User: A phenylalanine on one target helix sits at the centre of this site, ringed by nanobody side chains. The target is a response regulatory domain-containing protein from Lactobacillales.

Target sequence: MSYPIIICEDQLIQLQQLDTIIQNYLLFHNDPFEVVLKTQNPLEVKKYLQQFQPKNGVYFLDIDLNHKIDGIDLAETIRNADAQAKIIFITTHEELAPLTLKRRVEALGFITKDQPLEDYRTEIMELLSVAQERIATAKNDQGQNFTFSIGTQTFNLNLAEVLFLEPSTIPHRVVLHTVNGHYEFYGKLQDLEKAYPALFRASRSCLVNLTKAREIDFANRTIHFNAELSRTFALGKAKKLKERLEKMK

Starting nanobody: QVQLQESGGGLVQAGGSLRLSCAASGNTSGIDISGWYRQAPGKEREFVASIDSSGKTNYADSVKGRFTISRDNAKNTVYLQMNSLKPEDTAVYYCAVLVVPGRYSPDEEVYWGQGTQVTVSS

Modelled complex:
């Protein structure tokens, strides 16, 4: 799936130049973007937002659009509709950058038009790269959740917080180790392994998140999560562990 | 103007290897990014790999781990090492470069090679 790029610039030659720079960037990079709208008219951007309700869009906006709706007004509308939008201003009015902060636009960047075209081009390409990295990072962090209950309370953690699970000294309970502490709840590692295929069954007593492993010592059959925290894997799991690590590359 | 000459294509058995070369000539000082693309019959041209002036590389998911892009700046030549070839890699392979001609020029341009046929038999 691709993420939308929208361009709004009232001067046609500048709109075409910006589109060319963006299209050439996309030609040479394996980034999942697509220019879905390029327009001189901010009302067309508003119509697009209402019709498609895009998420994680990247917006290139001139502030002065020669229209009742300026680029900061448009950016505020975009931000209200999509908290994850990446908004980039391209303008001759660099003095307006503080206003974008007051309007809580939270722009990714602010590029002046009155610089050398090579520098202008470079800034656009850099901000596209940053936008892709932030979208990719947010997508990885919004992965699966890990859900469990203690009594009547239900907890919902990001799976990225999970280090490993092991049996409790209390029968029929497991201990969940996270980056910030641990929890103990009723459960079985066998059931959790089935429910969370992303976790690896390192032994009868250990279900691990391999994305959180800092080092794996095959000689001592040890998975290290940090300097002080490690757990062993069973001898018969070494081949499956190596295969799982190859898939994660 | 930049001229691109691809070479190294041909017929190879599945599991084999080929190395493609793209030699650039003419006014090459403005080349910023070089890339490889392919087009199978009846399909759109698709991105394969690129390398920028800093040496940063990008790959299509379908070729990661099998193909390697590299560059020899002294020869103005970009290479595509293709290993573990599959019948679905059969295509015409094109080299392209992005040229940024000057500090104040608006005219960045993409130049394309003529293409070289790669055929992978099963």
């Amino acid at each position: 799936m691709s993420y939308p790029i929208i361009i709004c610039e009232d001067q046609l030659i500048q709109l075409q130049q910006l589109d060319t720079i963006i299209q050439n960037y996309l030609l040479f990079h394996n980034d999942p973007f697509e220019v879905v709208l390029k327009t001189q008219n901010p009302l067309e951007v508003k119509k697009y937002l209402q019709q498609f309700q895009p998420k994680n869009g990247v917006y290139f906006l001139d502030i002065d659009l020669n229209h009742k709706i300026d680029g900061i007004d448009l950016a505020e509308t975009i931000r209200n509709a999509d908290a994850q939008a990446k908004i980039i201003f391209i303008t001759t009015h660099e003095e307006l950058a503080p206003l974008t902060l007051k309007r809580r636009v939270e722009a990714l960047g602010f590029i002046t038009k009155d610089q050398p075209l090579e520098d202008y081009r470079t800034e656009i390409m850099e901000l596209l790269s940053v936008a892709q990295e932030r979208i990719a990072t947010a997508k990885n962090d919004q992965g699966q959740n890990f859900t469990f209950s203690i009594g009547t309370q239900t907890f919902n953690l990001n799976l990225a917080e999970v280090l490993f699970l092991e049996p409790s000294t209390i029968p029929h309970r497991v201990v969940l180790h996270t980056v910030n502490g641990h929890y103990e709840f009723y459960g079985k590692l066998q059931d959790l392994e089935k429910a969370y295929p992303a976790l690896f069954r390192a032994s009868r007593s250990c279900l691990v998140n391999l994305t959180k492993a800092r080092e794996i010592d095959f000689a001592n059959r040890t998975i290290h999560f940090n300097a002080e925290l490690s757990r062993t894997f069973a001898l018969g799991k070494a081949k499956k562990l190596k295969e799982r690590l190859e898939k994660m590359k | 103007q930049v001229q691109l000459q691809e070479s190294g294509g041909g017929l190879v058995q599945a599991g084999g290897s080929l190395r493609l070369s793209c030699a650039a000539s003419g006014n090459t000082s403005g080349i910023d990014i070089s890339g490889w693309y392919r087009q199978a019959p009846g399909k759109e041209r698709e991105f394969v790999a690129s390398i920028d002036s800093s040496g940063k590389t990008n790959y299509a998911d379908s070729v990661k781990g099998r193909f390697t892009i590299s560059r020899d700046n002294a020869k103005n030549t970009v290479y595509l090492q293709m290993n573990s070839l599959k019948p679905e890699d059969t295509a015409v392979y094109y080299c392209a470069v992005l040229v940024v001609p000057g500090r104040y020029s608006p005219d960045e341009e993409v130049y394309w090679g003529q293409g070289t046929q790669v055929t992978v038999s099963s």

How do they meet?

Expert: Every structure and binding outcome here is predicted, and none is measured. Numbering runs sequentially along each chain, without an antibody scheme.

Target Phe28 is surrounded by binder Ile33, Tyr37, Phe47, Ser50, Ala96, Leu98 and Val110, so the framework takes part alongside the CDR loops. Target Arg121 forms salt bridges with binder Asp32 and Glu108.

User: In the binder's CDR3, Pro101 has no stable contact and Tyr104 grazes target Leu117. What do Pro101→Arg and Tyr104→Gly do?

Expert: This variant is predicted to strengthen binding and becomes the incumbent, the design to build on and compare against. Neither new residue holds the target, but binder Asp107 now rests on target Leu117. The loop may settle differently, though neither replacement can be credited alone.

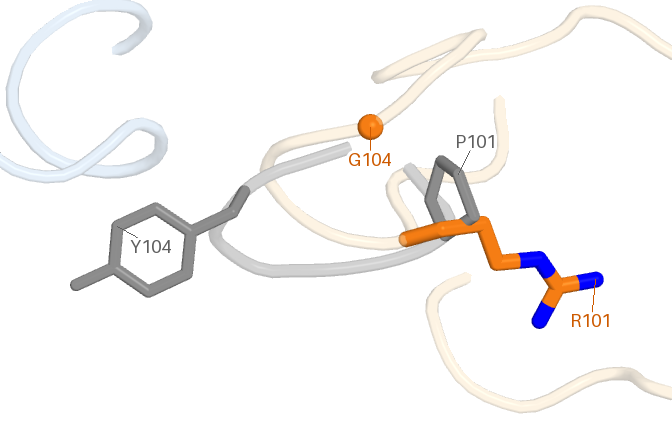
Pro101→Arg and Tyr104→Gly, with old side chains gray and new ones orange; target residues, otherwise blue, are too distant to appear. Only one of the repeated predictions is pictured each time, with dashes for its possible hydrogen bonds; the text counts only contacts that most of the models share.

User: What about Asn58→Gly in CDR2 with Val97→Met in CDR3? Both old residues brush target Phe28, and Asn58 also brushes target His29.

Expert: The variant ranks about level, so the incumbent stays. Gly58 has no lasting contact and Met97 remains marginal. Binder Glu108 gains packing against target Arg121 while binder Ser50 loses its packing against Phe28, changes that may offset each other.

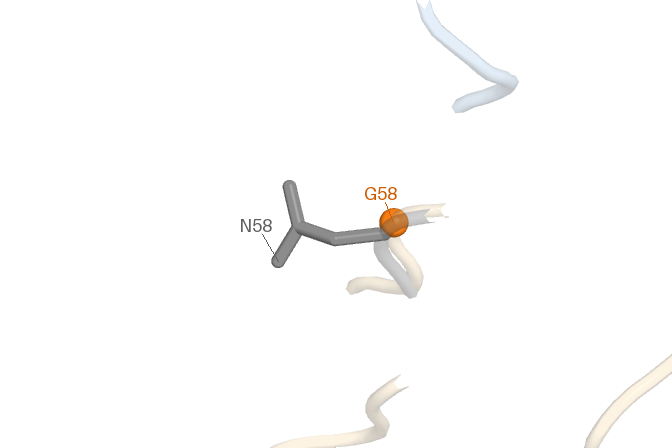
Asn58→Gly, with no target residue near enough to draw.

User: Binder Val100 lies against target Arg121. How does Val100→Glu fare with Val97→Ile, at the fringe of target Phe28?

Expert: The pair is expected to reduce affinity. Ile97 stays peripheral. Glu100 forms a salt bridge with Arg121 but also approaches target Glu118, and repulsion between the two acids may outweigh that gain.

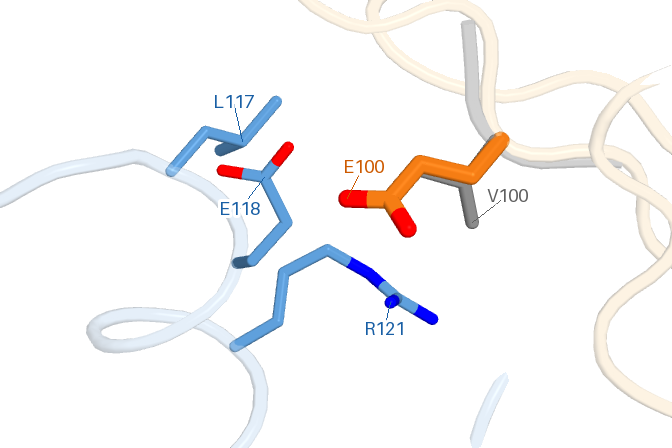
Val100→Glu beside target Leu117, Glu118 and Arg121.

User: Binder Asp107 rests on target Leu117, while binder Glu108 touches target Ile21, hydrogen-bonds to Asn24 and pairs with Arg121. What follows from Asp107→His and Glu108→Tyr?

Expert: This variant scores far below the incumbent, and no reliable binding arrangement emerges. Losing the acid that links Asn24 and Arg121 is a plausible cause, although the two replacements are not separated.

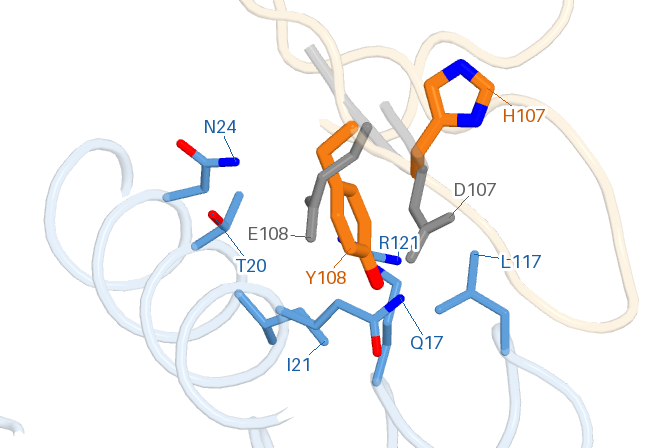
Asp107→His and Glu108→Tyr overlaid on the incumbent's pose, with target Gln17, Thr20, Ile21, Asn24, Leu117 and Arg121.

User: And Gly102→Ile with Arg103→Asn? Gly102 skims target Leu117, while Arg103 leans on it and hydrogen-bonds to the backbone of target Gln115.

Expert: Predicted binding is essentially unchanged, and neither replacement is kept. Neither new residue engages the target steadily, which suggests that Arg103's contacts are dispensable.

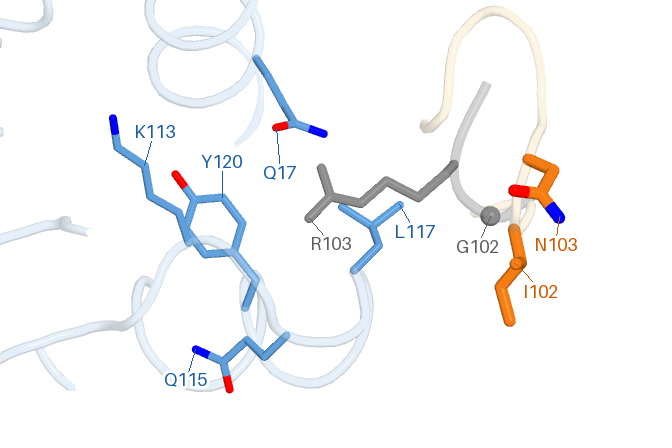
Gly102→Ile and Arg103→Asn with target Gln17, Lys113, Gln115, Leu117 and Tyr120.

User: Binder Leu98 sits against target Asn24 and Phe28, and binder Val100 against target Arg121. What happens with Leu98→His and Val100→Ile?

Expert: Together they are predicted to weaken binding. Both keep their packing partners, and His98 adds a hydrogen bond to Asn24, but binder Asp32 loses its salt bridge with Arg121. Polar histidine may suit Phe28 less well, or the larger isoleucine may nudge the arginine.

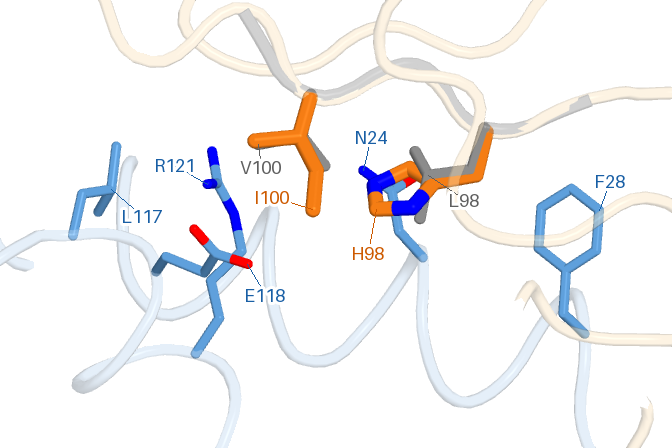
Leu98→His and Val100→Ile among target Asn24, Phe28, Leu117, Glu118 and Arg121.

User: Suppose Val100→Gln comes with Arg103→Asp, changing the residue on target Arg121 and the one on target Gln115 and Leu117?

Expert: That variant ranks lower. Gln100 packs against and hydrogen-bonds to Arg121, binder Glu108 adds packing there, and Asp103 has no stable partner. Since losing Arg103's contacts is tolerated elsewhere, suspicion falls on position 100, though the new negative charge could also matter.

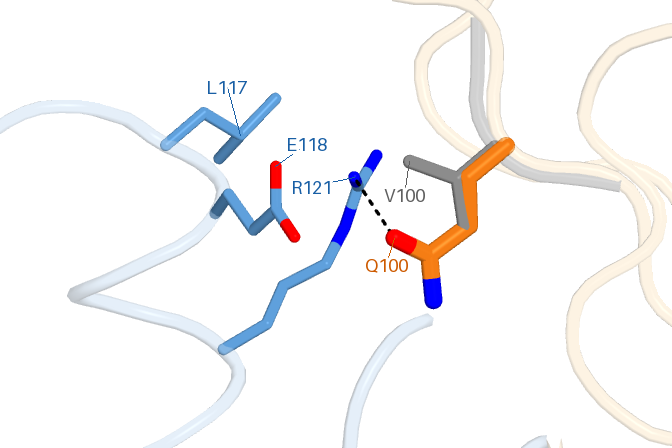
Val100→Gln near target Leu117, Glu118 and Arg121.

User: Ser34 in CDR1 lightly touches target Phe28, and binder Leu98 covers target Asn24 and Phe28. What of Ser34→Gly and Leu98→Ala?

Expert: They are expected to reduce affinity sharply, and the binder cannot be placed with confidence. Trimming leucine probably leaves a gap beside Phe28, while glycine may loosen the neighbouring backbone.

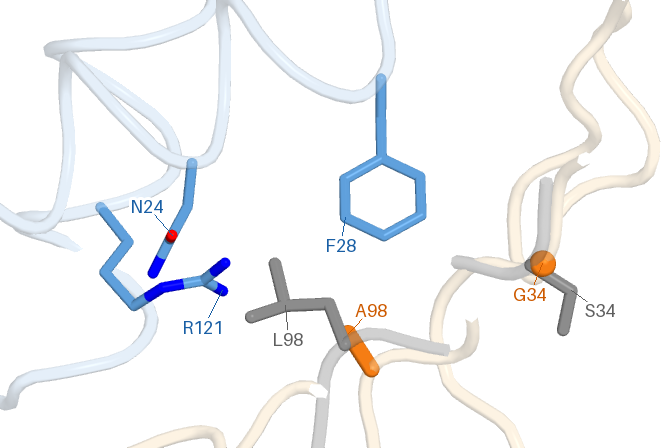
Ser34→Gly and Leu98→Ala overlaid on the incumbent's pose, with target Asn24, Phe28 and Arg121.

User: How about Arg103→Asn with Ser105→Ile? Arg103 reaches target Gln115 and Leu117, whereas Ser105 has no regular partner.

Expert: The variant scores on a par with the incumbent, which stays. Neither new side chain makes a lasting contact, again suggesting that position 103 contributes little.

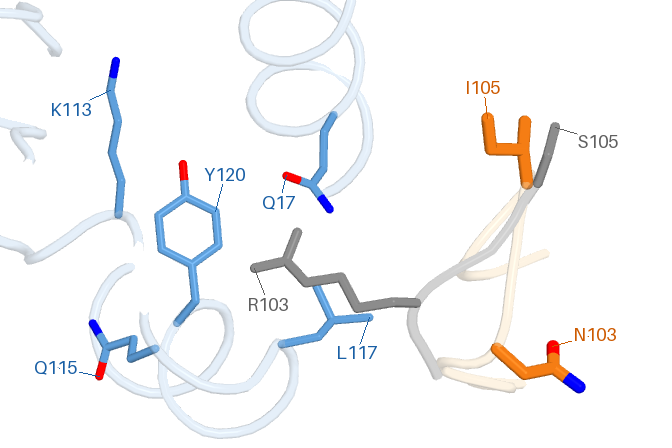
Arg103→Asn and Ser105→Ile with target Gln17, Lys113, Gln115, Leu117 and Tyr120.

User: Take Val97→Arg and Val100→Thr, where the first valine grazes target Phe28 and the second presses on target Arg121. What is the result?

Expert: It scores below the incumbent. The contacts stay the same, so they do not explain the drop. Threonine is shaped like valine but more polar, and arginine adds bulk and charge; either could be responsible.

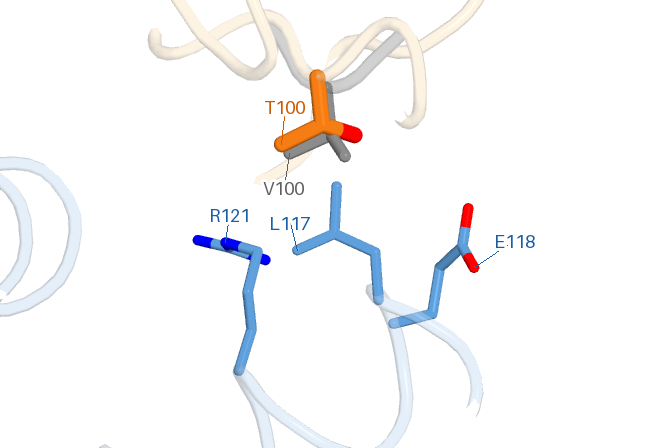
Val100→Thr alongside target Leu117, Glu118 and Arg121.

User: Binder Ser50 lies against target Phe28 and hydrogen-bonds to its backbone, while binder Ser34 just reaches that residue. What do Ser34→Asp and Ser50→Asp give?

Expert: The pair is predicted to weaken binding greatly, leaving no trustworthy pose. Burying two carboxylates beside an aromatic ring is probably costly, because they must shed water and may repel each other.

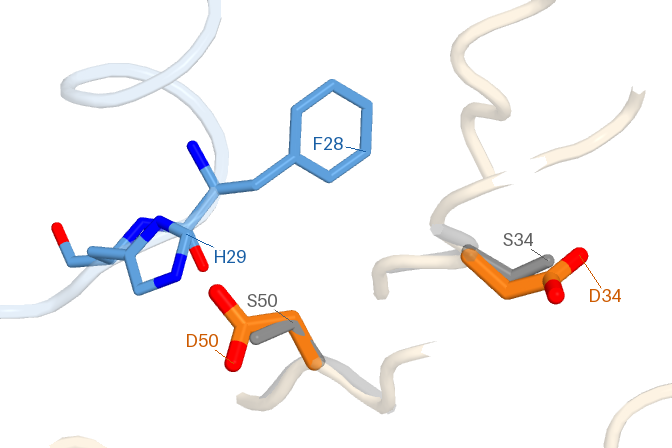
Ser34→Asp and Ser50→Asp overlaid on the incumbent's pose, with target Phe28 and His29.

User: Binder Gly102 skims target Leu117, and binder Val110 contacts target Leu27 and Phe28. How do Gly102→Ser and Val110→Pro compare?

Expert: Expected affinity hardly moves, and the incumbent remains. Ser102 has no steady partner, and Pro110 keeps only Leu27. Binder Ser50 loses packing against Phe28 as binder Glu108 gains it against target Arg121. Position 110 seems to allow some variation.

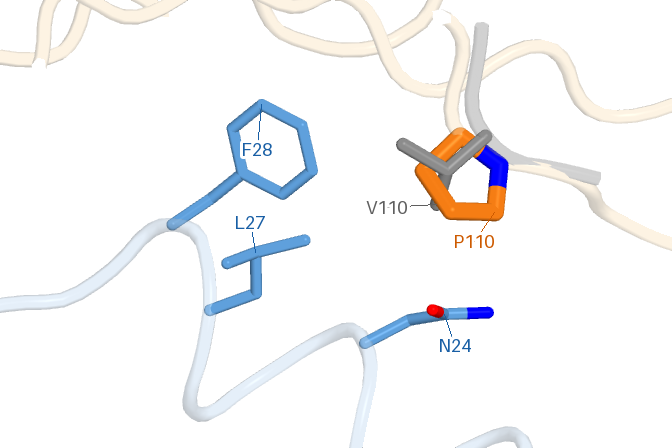
Val110→Pro beside target Asn24, Leu27 and Phe28.

User: In the incumbent, Pro106 has no stable contact, and Gly102 only brushes target Leu117. What about Gly102→Ile with Pro106→Leu?

Expert: This variant is expected to enhance affinity and becomes the incumbent. Ile102 packs against target Leu117 and Glu118, and Leu106 against target Gln17, Ile21 and Arg121. Binder Glu108 gains packing against Arg121, while binder Asp107 leaves Leu117.

The added nonpolar bulk likely covers more of the helical surface. Ile102 brings no gain when paired with Asn103, so Leu106 or the combination may be what matters.

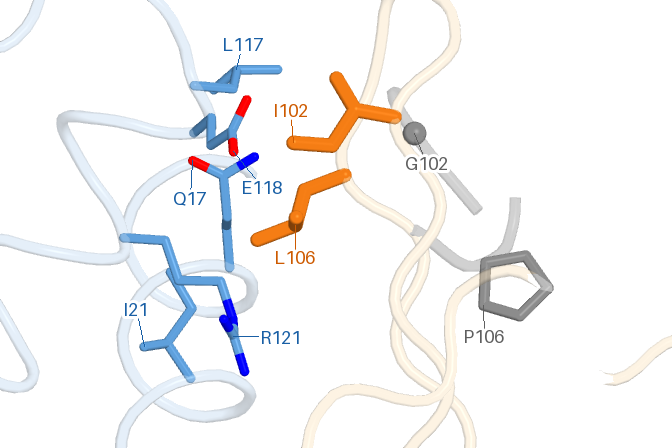
Gly102→Ile and Pro106→Leu with target Gln17, Ile21, Leu117, Glu118 and Arg121.

User: Binder Ser54 has no lasting contact, and binder Ser105 now grazes target Leu117. What comes of Ser54→Gly and Ser105→Thr?

Expert: The variant ranks about even and is not carried forward. Gly54 stays unengaged and Thr105 marginal. Binder Asn58 gains packing against target Asn30, apparently to little effect.

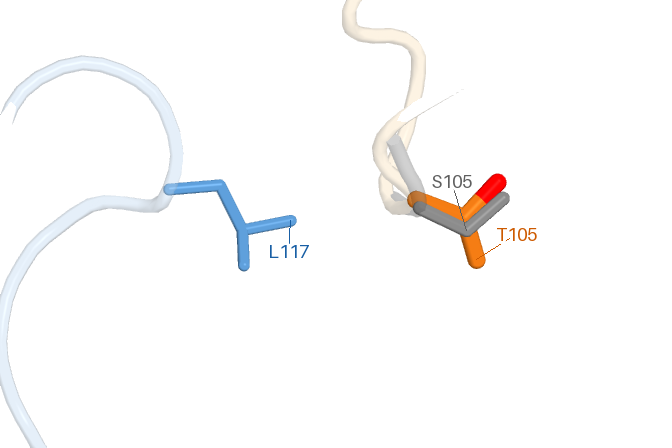
Ser105→Thr next to target Leu117.

User: And if Ser105→Thr, at the edge of target Leu117, comes with Ser53→Lys, at a CDR2 position without a stable partner?

Expert: Predicted binding is much the same, so the incumbent holds. Lys53 finds no partner and Thr105 only skims Leu117, as fits positions outside the core of the interface.

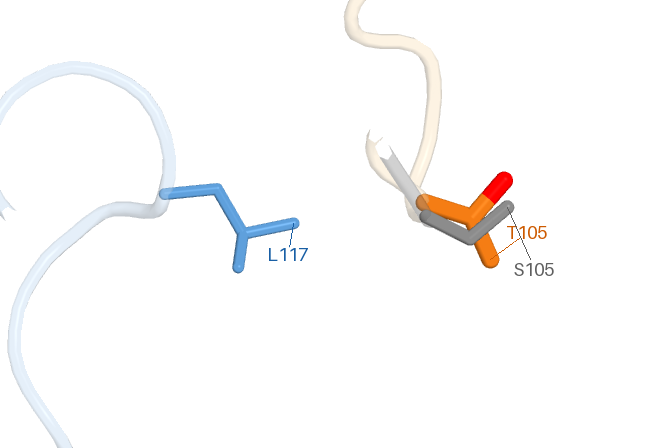
Ser105→Thr in this variant, with target Leu117.

User: Binder Asn58 lightly touches target Phe28, His29 and Asn30, and binder Arg103 now lacks a steady contact. What do Asn58→Ser and Arg103→Asn do?

Expert: They score level with the incumbent and are not adopted. Asn103 remains free, and Ser58 hydrogen-bonds to the backbone of Asn30, perhaps merely replacing a bond to water.

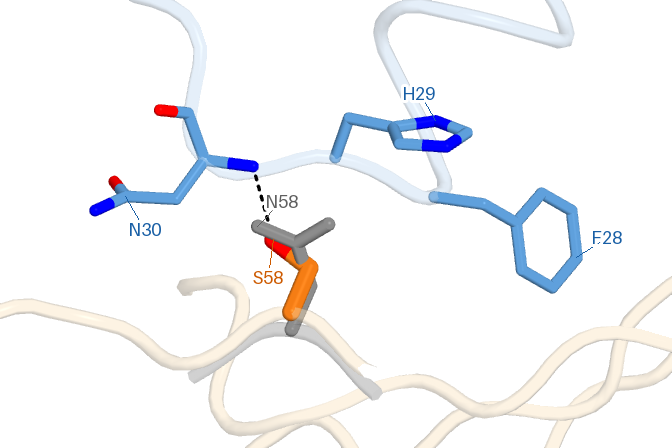
Asn58→Ser near target Phe28, His29 and Asn30.

User: Which design is best overall?

Expert: The incumbent carrying Pro101→Arg, Gly102→Ile, Tyr104→Gly and Pro106→Leu, all in CDR3. It ranks far higher than the starting design, and its interface is confidently predicted.

Final sequence: QVQLQESGGGLVQAGGSLRLSCAASGNTSGIDISGWYRQAPGKEREFVASIDSSGKTNYADSVKGRFTISRDNAKNTVYLQMNSLKPEDTAVYYCAVLVVRIRGSLDEEVYWGQGTQVTVSS

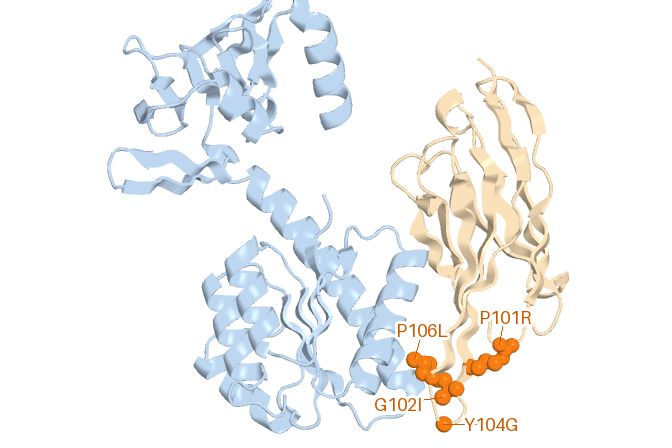
The whole final complex, with the target pale blue, the binder pale orange and side chains that differ from the start as orange spheres.

User: What does this target want from a binder?

Expert: The predictions favor an uncharged, largely hydrophobic cradle for target Leu27 and Phe28. The binder supplies aromatic Tyr37, Phe47 and Trp112, aliphatic Ile33, Ala96, Leu98 and Val110, and small Ser50, with Tyr37 and Ser50 also bonding to the target backbone. Beside it, binder Tyr59 and Asp61 hydrogen-bond to target Asn30.

Around target Arg121, they favor acids at binder positions 32 and 108, with valine at 100. Every variant replacing that valine ranks lower, though each carries a second replacement. Binder Ile102 and Leu106 together extend the nonpolar cover to target Leu117 and Ile21, while binder positions 53, 54, 58 and 105 tolerate the replacements tried.

Judging from paired replacements, the predictions argue against acids at binder positions 34 and 50, a small or polar residue at 98, and giving up Glu108. They also caution against trading a good nonpolar fit for an extra hydrogen bond or salt bridge, especially near a like charge.